User: The target is tryptophanase from Mycobacteriaceae.

Target sequence: MKATDRPRESTLAWDLIDHVREHLTDGERNTAFIALGVEDYPPVFRCVLEVVVRERISLPEEMVGQLRGWLEDYDRHRDFGTILARALGEPSS

Starting minibinder sequence: SELARIIQTIEHYYDILAQHERAVELLAELEESGADGEKIQETKDKIALLEEMAPKLKAAIEKNIARYLQ

The structures and binding outcomes here are all predictions, with no experimental measurements behind them.

As a first step, what consequence does the binder substitution p.Gln8Ala have for binding?

Expert: Binding is predicted to become stronger. Gln8, in the binder's first helix, lies against target Trp14 and hydrogen-bonds to target Arg21. Alanine gives up that bond but keeps the tryptophan contact, which suggests that a small nonpolar group fits better beside the ring. This variant becomes the parent for the next step.

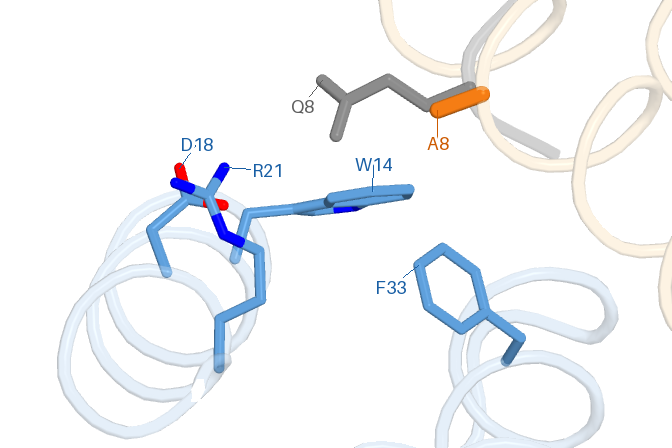
The p.Gln8Ala site, with the old side chain gray, the new one orange, and target Trp14, Asp18, Arg21 and Phe33 blue. Only one of the repeated predictions is pictured each time, with dashes for its possible hydrogen bonds; the text goes by what most predictions agree on, which may be fewer bonds.

User: If I introduce p.His12Tyr, what happens to binding?

Expert: Predicted binding decreases sharply. His12, in the first helix, nestles against target Arg29, Asn30 and Phe33 and hydrogen-bonds to that asparagine. With tyrosine the binder cannot be placed reliably, perhaps because the larger ring does not fit there. The parent keeps His12.

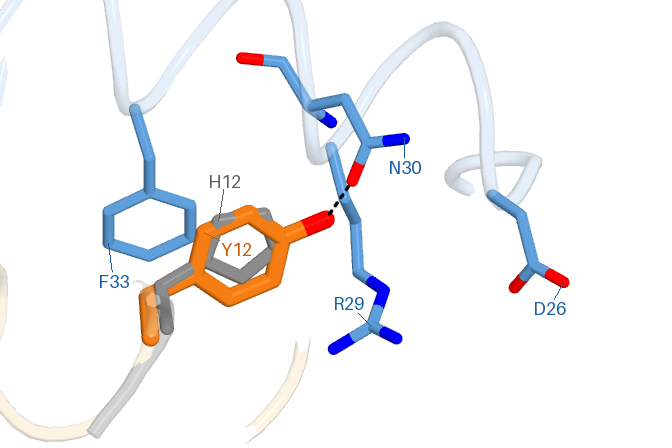
The p.His12Tyr site with target Asp26, Arg29, Asn30 and Phe33.

User: Would ordering p.Thr9Asn give me a better binder than I have now?

Expert: No, a far worse one is predicted. Thr9, in the first helix, only grazes target Trp14, Phe33 and Gly37, yet asparagine leaves the binding mode uncertain. Its polar amide may suit this aromatic patch poorly, though such light contacts hardly explain so large a loss. Thr9 stays.

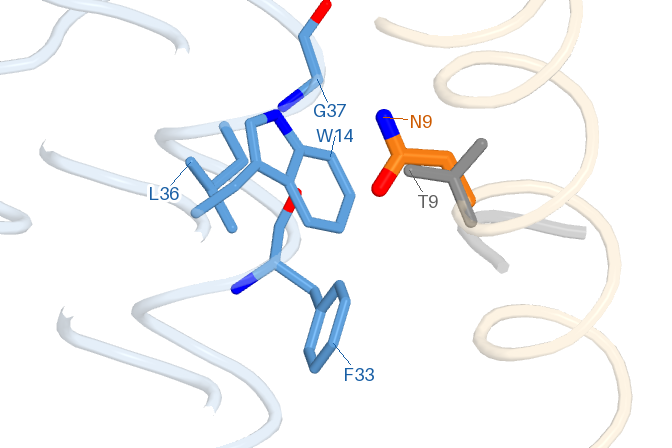
The p.Thr9Asn site with target Trp14, Phe33, Leu36 and Gly37.

User: Does p.Ala8Val disrupt the binder's association with the target?

Expert: Yes, the modelled association is weaker. Valine keeps alanine's contact with target Trp14 and also reaches target Phe33, but binder Ile16 and Gln19 lose their packing against target Asn30 and Asp26, respectively. The branched side chain may lever the first helix out of position. Ala8 is retained.

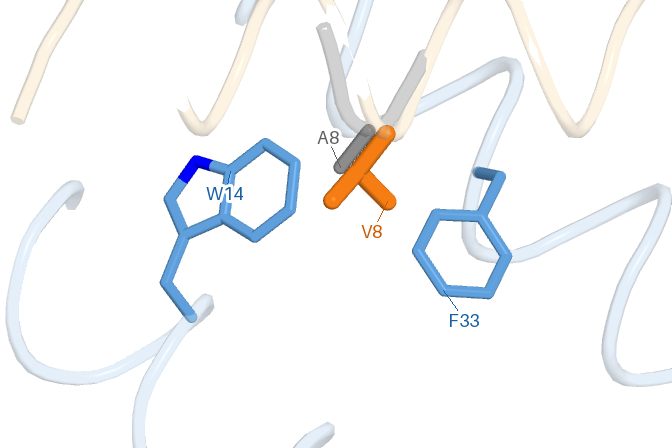
The p.Ala8Val site with target Trp14 and Phe33.

User: What consequence does p.Ile16His have for binding?

Expert: Binding is expected to become much weaker. Ile16, in the first helix, rests against target Asn30, and the histidine variant has no dependable bound arrangement. A flat, polar ring probably cannot reproduce isoleucine's aliphatic packing. The parent is unchanged.

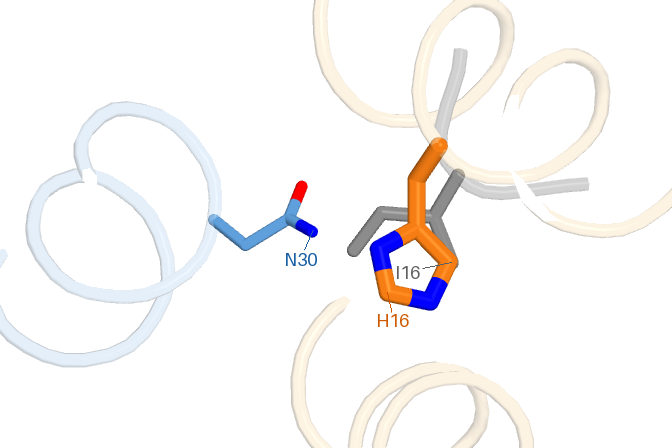
The p.Ile16His site with target Asn30.

User: Suppose the next step is p.Leu57Arg. What happens to binding?

Expert: Computed binding falls steeply. Leu57, in the second helix, makes a hydrophobic contact with target Ile34. With arginine no convincing complex emerges, plausibly because a long, charged side chain is costly to bury against a nonpolar one. Leu57 stays.

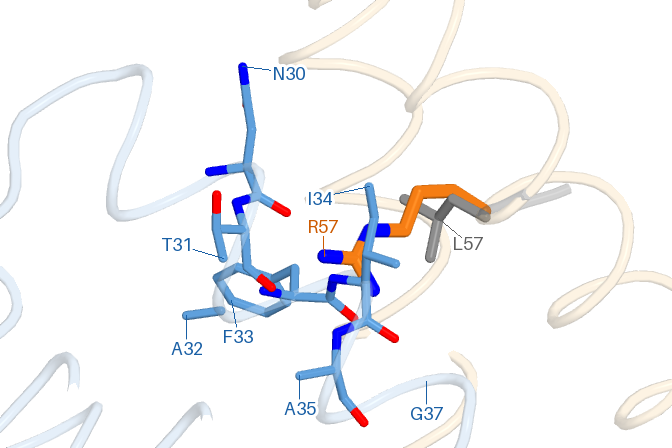
The p.Leu57Arg variant laid onto the parent's pose, with target residues including Asn30, Phe33, Ile34 and Gly37.

User: Would p.Met53Arg give me a better binder?

Expert: No, the prediction is a much worse binder. Met53, in the second helix, lies across target Asn30 and Ile34, whereas the arginine variant has no reliable placement. Its extra length, its positive charge or both may be responsible. The parent keeps Met53.

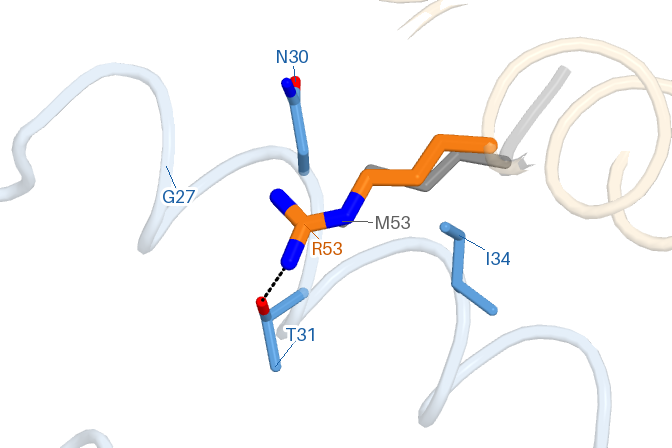
The p.Met53Arg site with target Gly27, Asn30, Thr31 and Ile34.

User: Does p.Gln19His disrupt the association?

Expert: Yes, severe disruption is predicted. In the parent, Gln19 of the first helix touches target Asp26 and hydrogen-bonds to target Asn30. Histidine leaves the docking uncertain, possibly because its rigid ring cannot place a hydrogen-bonding atom where the flexible amide does. Gln19 is retained.

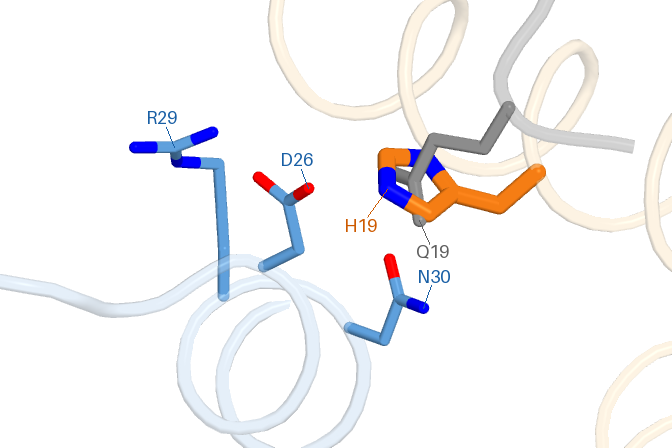
The p.Gln19His site with target Asp26, Arg29 and Asn30.

User: What does p.Leu50Lys do to binding?

Expert: Modelled binding becomes far weaker. Leu50, in the second helix, only brushes target Asn30, yet with lysine the complex is no longer well defined. That faint contact does not explain the loss; leucine may instead help the binder's helices pack together. Leu50 stays.

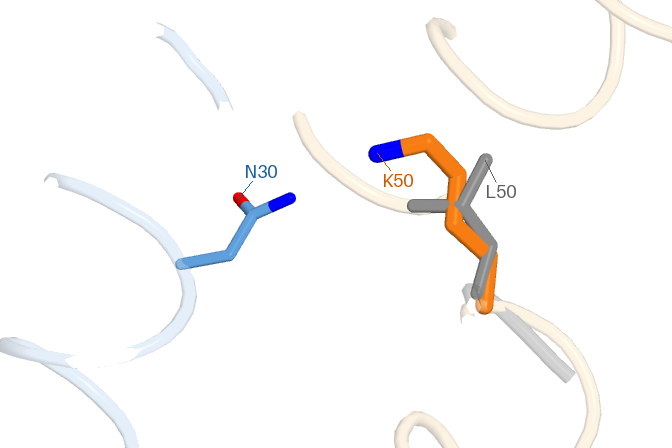
The p.Leu50Lys variant superimposed on the parent's pose, with target Asn30.

User: If I introduce p.Asp15Ala, what happens?

Expert: Predicted binding decreases. Asp15, in the first helix, forms a salt bridge with target Arg29, while alanine makes no lasting contact with the target. Losing that charge pair is the likely cost, and the parent keeps Asp15.

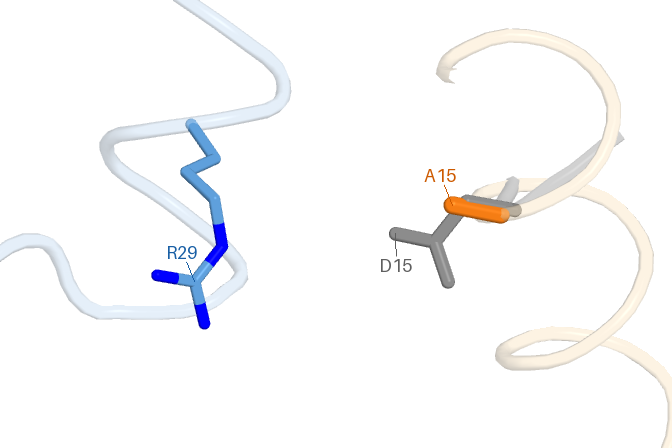
The p.Asp15Ala site with target Arg29.

User: Would ordering p.Met53Asp give me a better binder than the parent?

Expert: Yes, a better binder is predicted. Aspartate drops methionine's contact with target Asn30 and keeps the one with target Ile34. No new bond accounts for the gain, but together with the arginine result it suggests that a shorter or negatively charged side chain suits this spot. The new parent carries p.Gln8Ala/p.Met53Asp.

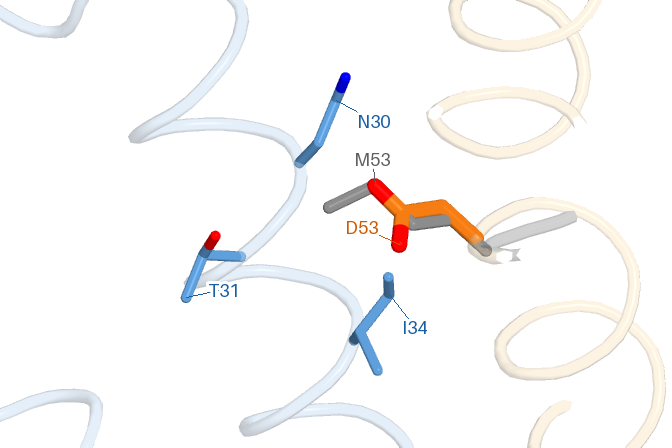
The p.Met53Asp site with target Asn30, Thr31 and Ile34.

User: Does p.Glu52Lys disrupt the association?

Expert: No, the computed association is essentially unaffected. Neither glutamate nor lysine makes a persistent target contact from this position in the second helix, which probably explains why the charge reversal matters so little. The substitution is not carried forward.

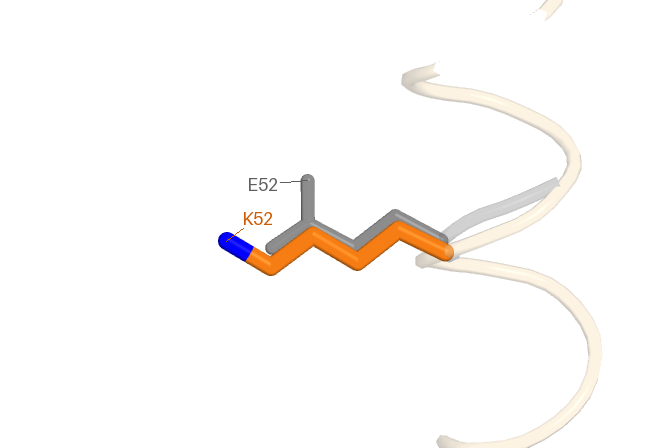
The p.Glu52Lys site, with no target residue near enough to be drawn.

User: What consequence does p.His12Gln have for binding?

Expert: Binding is predicted to become stronger. Glutamine keeps histidine's hydrogen bond to target Asn30 and its packing against target Arg29 and Phe33, and adds a hydrogen bond to that arginine. It no longer packs against the asparagine, binder Ala60 loses touch with target Val38, and binder Asp15 comes near the like-charged target Asp26. The amide's ability to link two polar neighbours seems to outweigh these costs. Gln12 joins Ala8 and Asp53 in the parent.

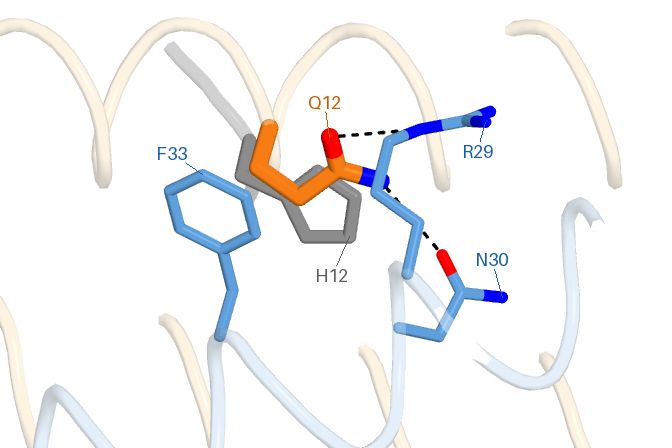
The p.His12Gln site with target Arg29, Asn30 and Phe33.

User: Suppose I introduce p.Arg5Leu. What happens to binding?

Expert: Expected binding decreases greatly. Arg5, early in the first helix, lies against target Trp14 and hydrogen-bonds to target Ser10. Leucine keeps only the tryptophan contact. The lost bond, and perhaps a lost attraction between the positive charge and the aromatic ring, could explain the drop. Arg5 stays.

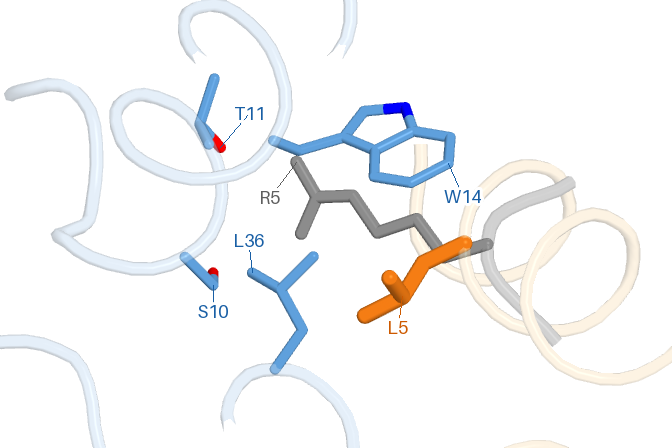
The p.Arg5Leu site with target Ser10, Thr11, Trp14 and Leu36.

User: Would p.Thr9Ser give me a better binder?

Expert: No, a roughly equivalent one is predicted. Like threonine, serine only skims target Trp14 and Phe33, while binder Leu57 gains a contact with target Phe33 to no clear benefit. Given the asparagine result, this position seems to prefer a small hydroxyl side chain to an amide. The parent keeps Thr9.

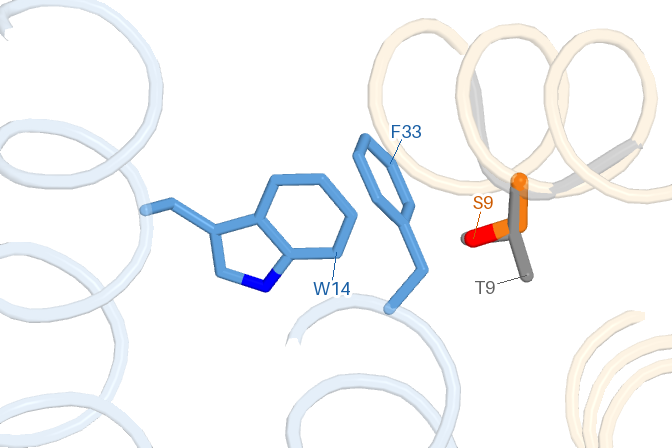
The p.Thr9Ser site with target Trp14 and Phe33.

User: Does p.Gln12Arg disrupt the association?

Expert: Yes, the modelled association is badly disrupted. Gln12 hydrogen-bonds to target Arg29 and Asn30 and leans on target Phe33, whereas arginine yields no trustworthy complex. Like tyrosine, it may be too large, and it would also bring a positive charge beside target Arg29. Gln12 is retained.

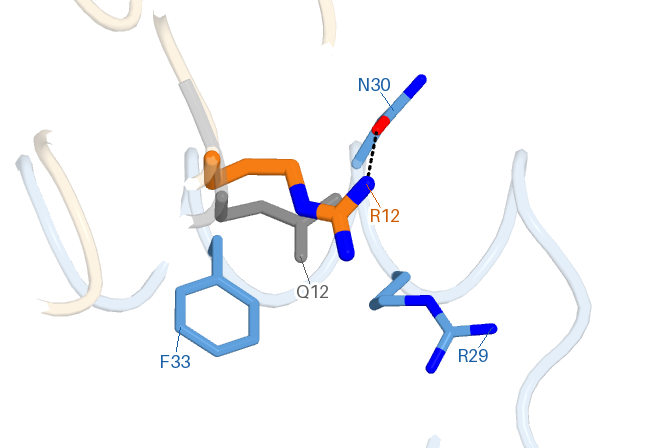
The p.Gln12Arg site with target Arg29, Asn30 and Phe33.

User: Which design ranks best overall?

Expert: The one carrying p.Gln8Ala/p.His12Gln/p.Met53Asp. Its predicted binding is far better than the starting design's, and its interface is modelled with confidence.

Final sequence: SELARIIATIEQYYDILAQHERAVELLAELEESGADGEKIQETKDKIALLEEDAPKLKAAIEKNIARYLQ

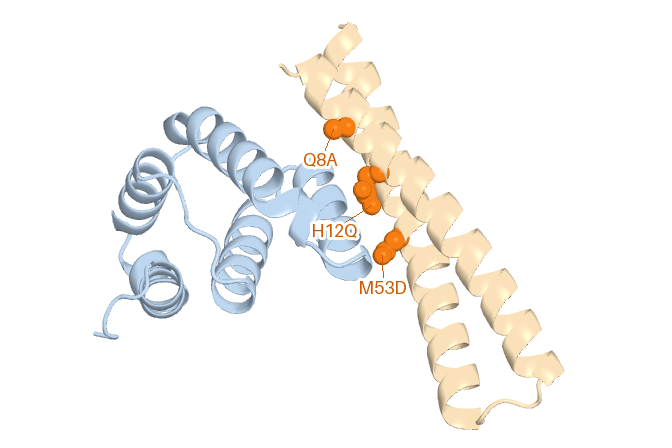
The whole final complex, with the target pale blue, the binder pale orange and the p.Gln8Ala/p.His12Gln/p.Met53Asp side chains as orange spheres.

User: What does this target want from a binder?

Expert: The predictions favor a first helix with Arg5 reaching target Ser10 and Trp14, a small Ala8 beside that ring, and threonine or serine at position 9. Further along, they favor binder Gln12 linking target Arg29 and Asn30, binder Asp15 pairing with the arginine, and the binder's aliphatic Ile16 and amide-bearing Gln19 meeting the asparagine.

On the second helix, they favor hydrophobic Leu57 and short, acidic Asp53 against target Ile34. Binder Lys56 also touches that isoleucine, binder Ala60 and Asn64 meet target Gly37, and binder Arg67 pairs with target Glu39, though no step tests these four.

In the binder, the predictions argue against valine or glutamine at 8, asparagine at 9, large side chains at 12, histidine at 16 or 19, positive residues at 50, 53 or 57, and nonpolar replacements for Arg5 or Asp15.